The target is an ArnR1-like winged helix-turn-helix domain-containing protein: MNYMDLTNDERKVLELLGKLHVSQNKNINEATIRKKLPSKYHGNLHETIKNLHKKGLLRYYRSQNYCLTDEGKKIAESLAIELFKKTYGDLRILLIM

The starting binder is an antibody Fv: VH: QVQLVQSGAEVKKPGASVKVSCKAFGYTITDHDIHWVRQAPGQGLEWVGWINPDLDITRYAQKFQGRVTMTRDTSISTAYMELSRLRSDDTAVYYCARPFNGDNDDAFDYWGQGTMVTVSS VL: DIQMTQSPSSVSASVGDRVTIACQASQSIKSKLNWYQQRPGKAPQLLIYKASTLQSGVPSRFSGSGSGTDFTLTINSLQPEDFATYYCQQDYDEYLTFGGGTKLEIK

Modelled complex:
Amino acid sequence: MNYMDLTNDERKVLELLGKLHVSQNKNINEATIRKKLPSKYHGNLHETIKNLHKKGLLRYYRSQNYCLTDEGKKIAESLAIELFKKTYGDLRILLIM
Amino acid sequence: QVQLVQSGAEVKKPGASVKVSCKAFGYTITDHDIHWVRQAPGQGLEWVGWINPDLDITRYAQKFQGRVTMTRDTSISTAYMELSRLRSDDTAVYYCARPFNGDNDDAFDYWGQGTMVTVSS
Amino acid sequence: DIQMTQSPSSVSASVGDRVTIACQASQSIKSKLNWYQQRPGKAPQLLIYKASTLQSGVPSRFSGSGSGTDFTLTINSLQPEDFATYYCQQDYDEYLTFGGGTKLEIK
């Protein structure tokens, strides 16, 4: 697992793809990724996606659609699990009060 | 205005190779895939493959695997298709075409004018 | 590969006629079907995409319908410029395929 070498923008994209259950068999268009990300990540999104592809974490399908590679899926799932633990940990504290 | 302009007609002997060019005008070539489609005289359309000029990634129809190579030079906004080990049944007009950038759509809204490649003994 | 079968291979019709052209896929392609017109000596031109959506600038006498495996292109009130060859094409699979074409001729 090599996500320690990822930029913050790259981590946010993979985290989103993990949340959306993108896989080797489920493509997503770059425009859809843009719509689902906070606007602060929009300006660099194309280059972020190209860098994730160069790193072997995304595979290009066609017409600006991508899917996750085996390695990309593992990282995306790990990041989505981290987000889930942070989110539900915070909510659990609030619910106990 | 978007336009795809192809290189001129070619006459080749069996066993040779041909390289056809497709120059893009009116848009940034790295924004769209480029497809290649051929049409033998009196016959229908046959998809050859595509290149993503930004990523330099290709996909070829099974029939052409091992004989076709698609490349590009983004500095001159040009895509190329090279077909090797030519045979007489490769005689066709070769078109380049640009698809939409819509979700899940690969309809070709712009086509080059076509390049006739004739393979004869 | 997904095979696309067009019928008829040719049809003769008169100006003002209504013509239908069929395209059948060897497996479901949902609505991922496109129609092109090709005039003699010219590159193909997109008419319809997503089975039924007219490309900008295409006259309303053209319409497309169908989903799954069976698709139809209809031309109402034929005009002289409509005498051409028509192709369907699927974009469902990673390997794109065209139908064999239907030549529309003046009777």

The site combines a target helix, bearing H46, K50 and H53, with strands running from R59 to Y66 and turning at S63 and Q64. Target Y60 lies among heavy D33, W50, N52 and L55, while heavy D54 and I57 meet the helix. Target R62 pairs with heavy D106 and hydrogen-bonds to the backbone of light CDR-L3. Residues are numbered sequentially along each chain. Every structure and binding outcome described here is computed rather than measured. Each mutant is built on, and compared with, the best design so far, called the incumbent.

The first mutant is heavy D54->G/L55->F, and its predicted effect is strongly affinity-reducing. In the starting design, D54 hydrogen-bonds to target H46 and forms a salt bridge with K50, while L55 rests against target K50, H53, Y60 and Y66. Glycine removes the carboxylate and loosens the backbone, plausibly releasing the helix. The mutant cannot be placed reliably on the target, however, and the two effects cannot be separated.

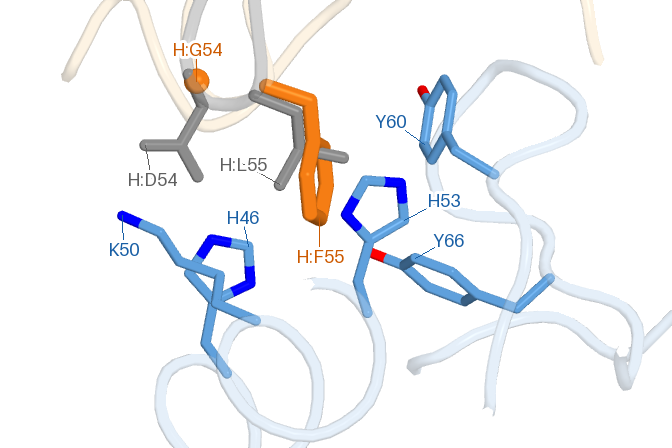
Heavy D54->G/L55->F, with old side chains in gray, new ones in orange, and target H46, K50, H53, Y60 and Y66 in blue. In every panel, a dashed line is a polar contact in that particular model; the discussion ignores those that don't recur across predictions.

In the heavy L55->F/P99->L mutant, the modelled bond with the target is weaker than in the incumbent. F55 touches the same residues as the leucine it replaces. P99 only grazes target S63, whereas L99 presses against R62 and S63. Heavy N101 and the backbone of heavy F100 gain hydrogen bonds to S63, but heavy D106 loses its packing against R62. The larger residue at 99 may disturb the fit around that arginine.

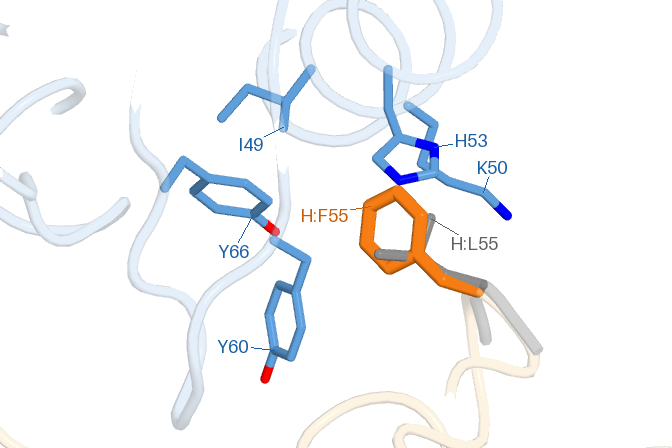
Heavy L55->F beside target I49, K50, H53, Y60 and Y66.

Heavy N52->A/F100->L is predicted to be highly detrimental to binding. N52 both hydrogen-bonds to target Y60 and lies against it, while F100 merely brushes target S63. No dependable complex emerges for the mutant. Alanine has no amide to offer the tyrosine, which makes position 52 the likelier source of the loss.

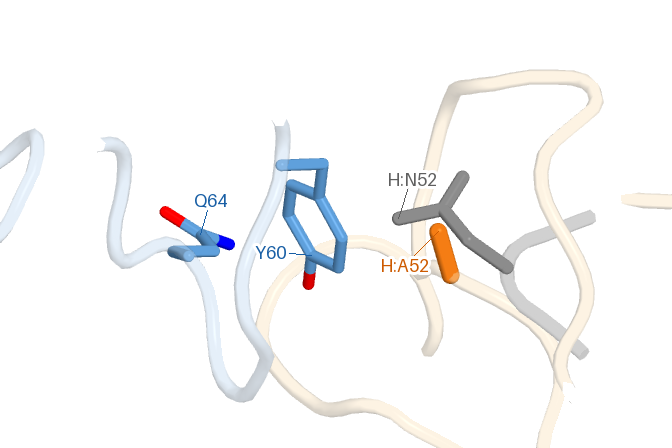
Heavy N52->A with target Y60 and Q64.

For heavy D54->Y/L55->G, the computed affinity declines sharply. Tyrosine cannot reproduce the salt bridge from D54 to target K50, and glycine leaves empty the space that L55 fills between helix and strands. The new contacts are uncertain, but either loss could unseat CDR-H2.

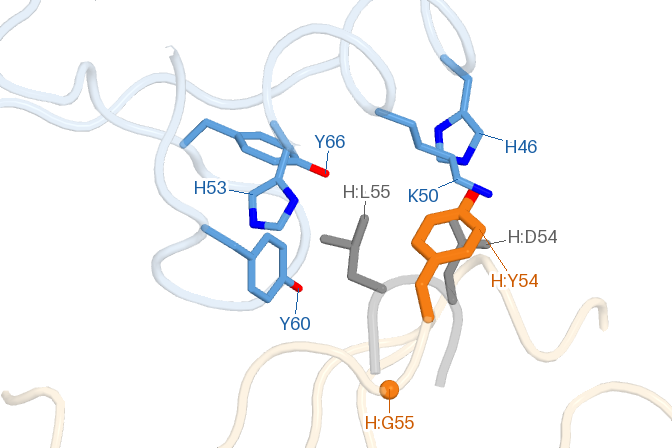
Heavy D54->Y/L55->G laid onto the incumbent's pose, with target H46, K50, H53, Y60 and Y66.

The prediction for heavy W50->E/N104->T is strongly affinity-reducing. W50 spreads its indole against target Y60 and R62, whereas N104 hardly reaches target N65. The mutant has no trustworthy placement. A reasonable inference is that glutamate, although opposite in charge to the arginine, cannot replace a broad aromatic surface.

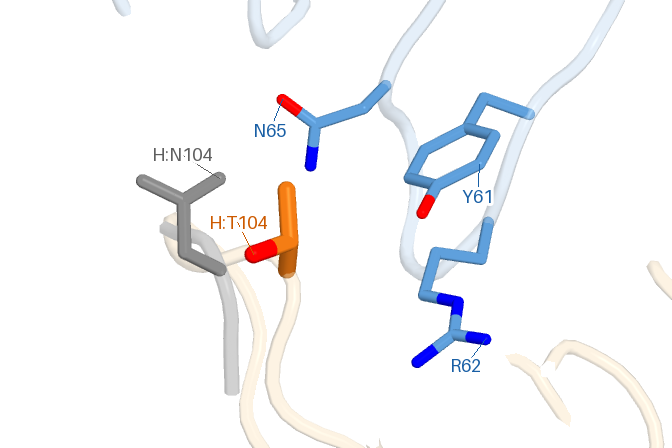
Heavy N104->T near target Y61, R62 and N65.

In the heavy L55->F/I57->A mutant, the predicted bond with the target is stronger than in the incumbent. F55 keeps the leucine's partners and adds target H46 and I49. Position 57 gives up target H53 and, as alanine, meets Y60. Heavy R59 also comes close to target R59, a pairing of like charges that is apparently tolerated.

Both earlier mutants containing F55 keep I57 and fare poorly, so the smaller neighbor may give the ring room to settle along the helix. Each of those also carries a different second change, which leaves this explanation unproven. The mutant becomes the incumbent.

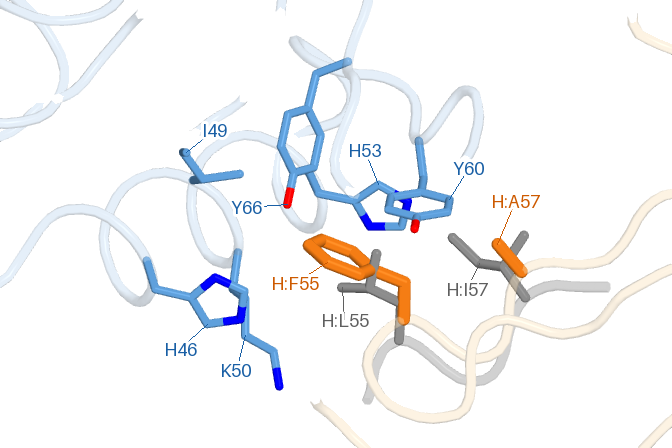
Heavy L55->F/I57->A among target H46, I49, K50, H53, Y60 and Y66.

Relative to this incumbent, heavy D31->I/N52->I is expected to harm binding severely. D31 makes only glancing contact with target Q64, but N52 supplies a hydrogen bond to Y60. Isoleucine is close to asparagine in size, yet branched and nonpolar. Although no reliable pose is available, the result suggests that bulk alone does not suffice at 52.

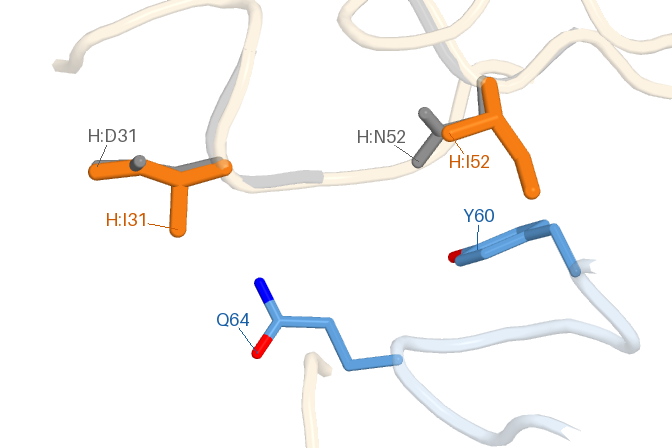
Heavy D31->I/N52->I superimposed on the incumbent's pose, with target Y60 and Q64.

For heavy D33->Y/G102->H, the modelled affinity falls steeply. D33 lies against target Y60 and hydrogen-bonds to both Y60 and the backbone of S63. G102 skims target N29, S63 and N65. Both replacements introduce rings where short residues sit, so crowding and lost hydrogen bonds could explain why no convincing complex forms.

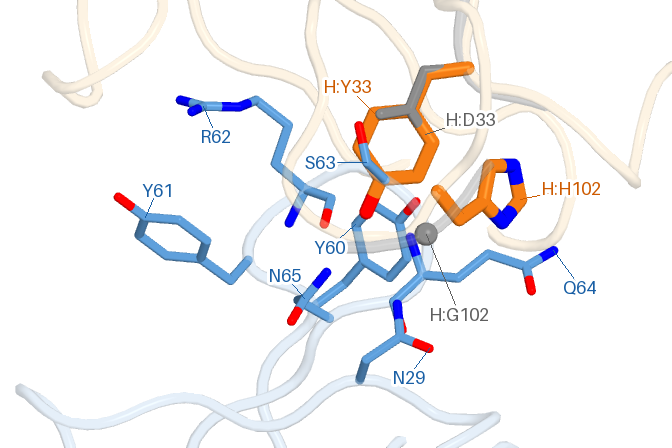
Heavy D33->Y/G102->H laid onto the incumbent's pose, with target N29 and Y60 through N65.

Heavy N101->L/N104->S is computed to be affinity-enhancing. In the incumbent, N101 grazes target Q64, and N104 hydrogen-bonds to target N27 and N65 while resting on the latter. Neither replacement keeps a steady contact. The gains appear in the light chain, where the E94 backbone hydrogen-bonds to target R62 and L96 packs against it. Releasing this part of CDR-H3 may let the Fv close more snugly around the arginine. Both changes are carried forward.

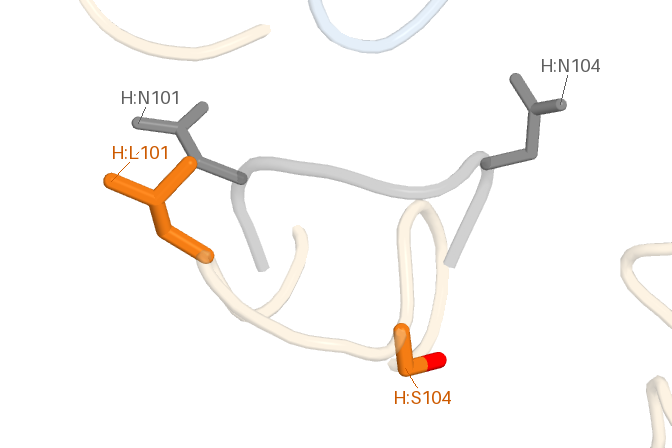
Heavy N101->L/N104->S, with the old binder laid onto the new pose and no target residue near enough to draw.

In the heavy D33->L/D54->S mutant, the expected bond with the target is far weaker than in the incumbent. Leucine cannot make the hydrogen bonds of D33 to target Y60 and S63, and serine lacks the charge that pairs D54 with target K50. The binding geometry is unresolved, probably because polar anchors on the strands and helix disappear together.

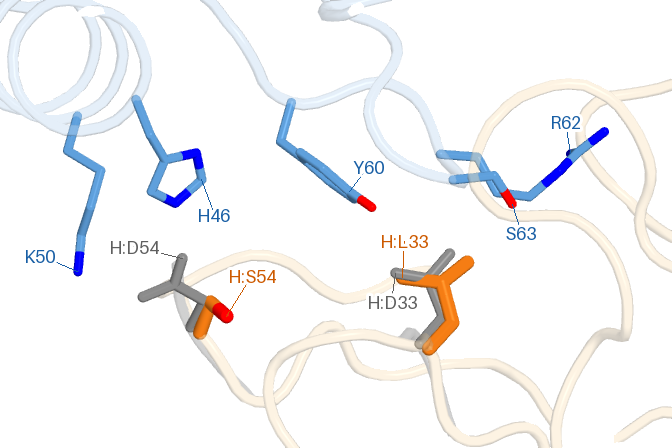
Heavy D33->L/D54->S overlaid on the incumbent's pose, with target H46, K50, Y60, R62 and S63.

Heavy W50->K/N52->W is predicted to be very damaging to binding. W50 now covers target Y60, Y61 and R62, and lysine would exchange that surface for a positive charge beside the arginine. Tryptophan at 52 would put a large ring where a small amide bonds to Y60. With no credible pose, these remain inferences, but a tryptophan at 52 does not appear to stand in for one at 50.

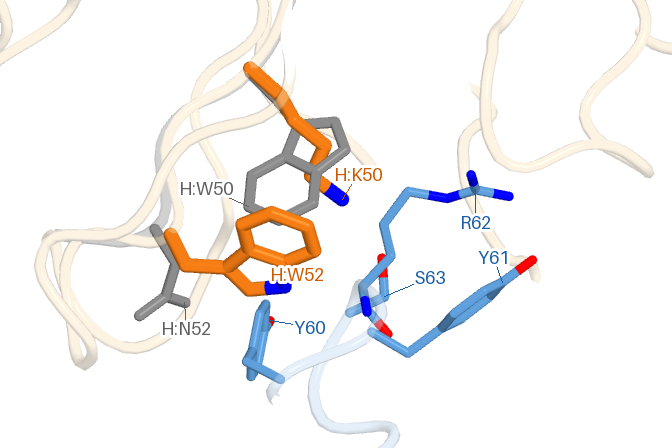
Heavy W50->K/N52->W laid onto the incumbent's pose, with target Y60, Y61, R62 and S63.

For heavy D31->L/light E94->L, the computed affinity drops greatly. Heavy D31 scarcely meets target Q64, whereas light E94 lies against target Y61 and bonds to R62 through its backbone. Leucine could in principle keep a backbone bond, yet the mutant finds no reliable position. Removing two negative charges may weaken attraction to this basic site, or CDR-L3 may change shape.

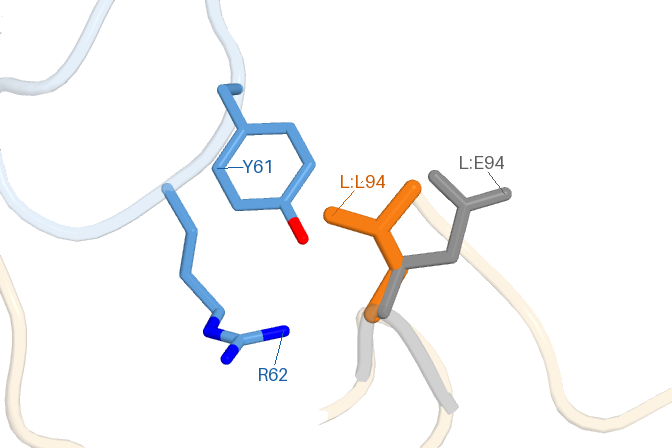
Light E94->L superimposed on the incumbent's pose, with target Y61 and R62.

The prediction for heavy H32->Y/light D93->G is affinity-enhancing. Heavy position 32 has no steady target contact before or after, and light G93 keeps the backbone hydrogen bond that D93 makes to target R62. The contacts therefore do not explain the gain, although they illustrate that a backbone bond can survive removal of the side chain. Both changes enter the incumbent.

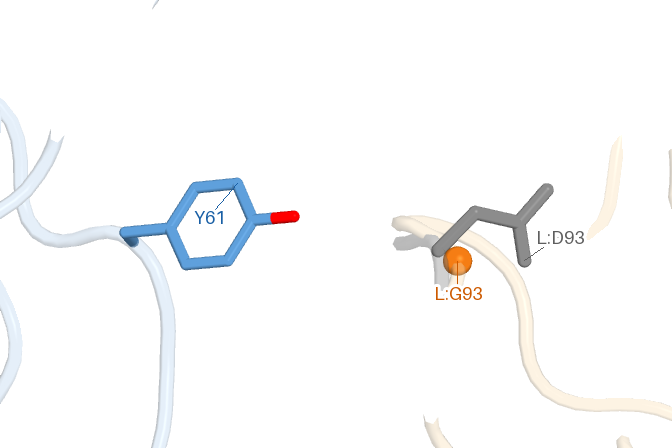
Light D93->G beside target Y61.

In the heavy D33->S/F55->N mutant, modelled binding is much weaker than in the incumbent. Serine is probably too short to bridge target Y60 and the S63 backbone as D33 does. Asparagine offers a small polar group in place of the ring that spans the target helix, Y60 and Y66. No new contacts can be assigned with confidence, and either change could be responsible.

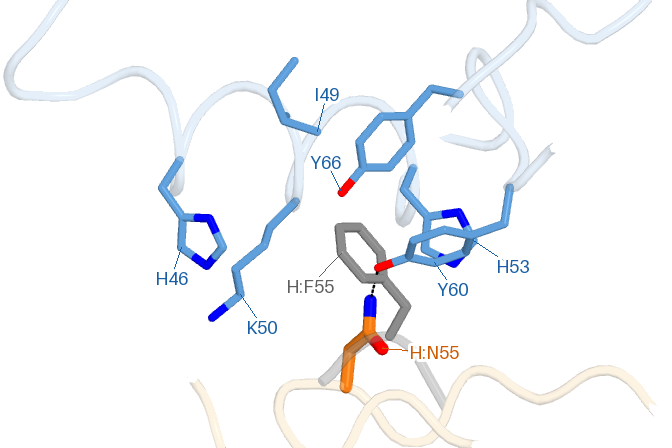
Heavy F55->N with target H46, I49, K50, H53, Y60 and Y66.

Heavy T28->N/A107->I is expected to be highly detrimental to binding. Neither position touches the target steadily in either design. Elsewhere, the backbones of heavy S104 and D105 gain hydrogen bonds to target R62 and S63 respectively, while light E94 loses its backbone bond to R62. The effect seems indirect, perhaps a rearrangement of CDR-H3 around the bulkier isoleucine.

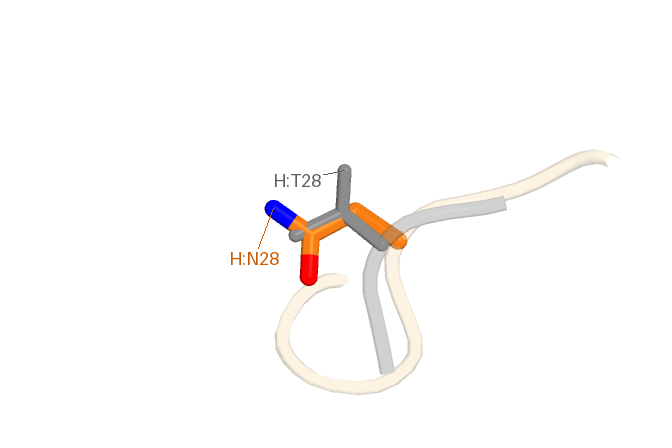
Heavy T28->N, with no target residue close enough to draw.

For heavy N52->I/light G93->V, the predicted affinity declines sharply. Isoleucine again removes the amide that bonds to target Y60. Valine restricts the backbone at light 93 and could misalign its bond to target R62. The complex is too uncertain to distinguish these effects, but the result agrees with the other mutants that replace heavy N52.

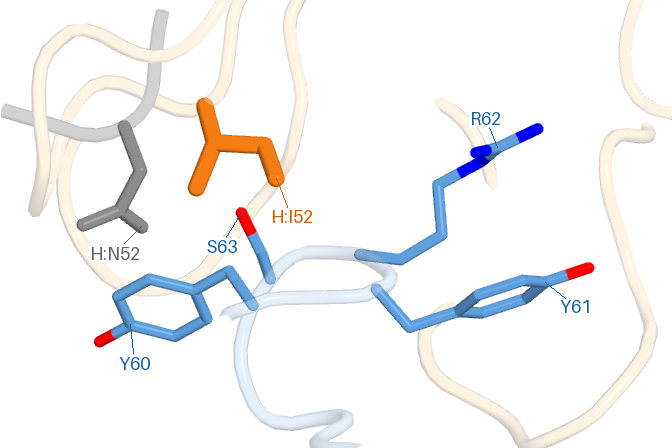
Heavy N52->I near target Y60, Y61, R62 and S63.

Heavy G102->S/A107->I is computed to be strongly affinity-reducing. Position 102 loses its faint contact with target S63, and 107 still has no steady partner. Backbone hydrogen bonds appear from heavy D105 to target S63 and from light Y92 to target R62, and heavy R59 no longer sits close to the like charge of R62. Light E94, however, loses its backbone bond to R62. Both mutants containing I107 share this loss, suggesting that bulk there shifts the interface in a way that new hydrogen bonds do not repay.

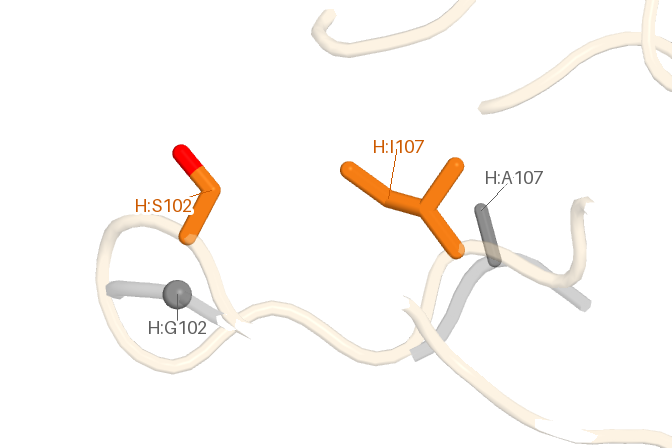
Heavy G102->S/A107->I, with no target residue within drawing range.

The best design overall combines heavy H32->Y/L55->F/I57->A/N101->L/N104->S with light D93->G. It is predicted to bind far better than the starting Fv, with moderate confidence in the modelled interface.

Its sequence is: VH: QVQLVQSGAEVKKPGASVKVSCKAFGYTITDYDIHWVRQAPGQGLEWVGWINPDFDATRYAQKFQGRVTMTRDTSISTAYMELSRLRSDDTAVYYCARPFLGDSDDAFDYWGQGTMVTVSS VL: DIQMTQSPSSVSASVGDRVTIACQASQSIKSKLNWYQQRPGKAPQLLIYKASTLQSGVPSRFSGSGSGTDFTLTINSLQPEDFATYYCQQDYGEYLTFGGGTKLEIK

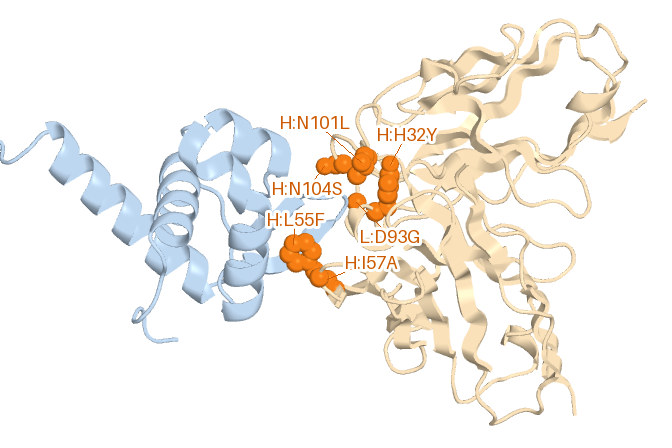
The whole final complex, with the target in pale blue, the binder in pale orange, and side chains that differ from the start as orange spheres.

The predictions favor a binder that surrounds target Y60 and R62 while holding the adjacent helix. Around Y60, they favor short hydrogen-bonding side chains, aspartate at heavy 33 and asparagine at heavy 52, beside the broad aromatic face of heavy W50. At the helix, they favor a carboxylate at heavy 54 for target H46 and K50, and phenylalanine at heavy 55 together with a small residue at heavy 57.

Target R62 is best served in these models by a salt bridge from heavy D106, packing from heavy W50 and light L96, and backbone hydrogen bonds from light 91, 93 and 94. Glycine suffices at light 93, while glutamate at light 94 also covers target Y61. Heavy 101 and 104 need not touch the target.

The predictions disfavor replacing heavy D33, W50, N52 or D54, shrinking heavy 55, enlarging heavy 107, and exchanging the acids at heavy 31 and light 94 together for leucines. Because all changes come in pairs, each single-position preference is an inference. On this target, preserving the fit around Y60 and R62 appears to matter more than adding hydrogen bonds from CDR-H3.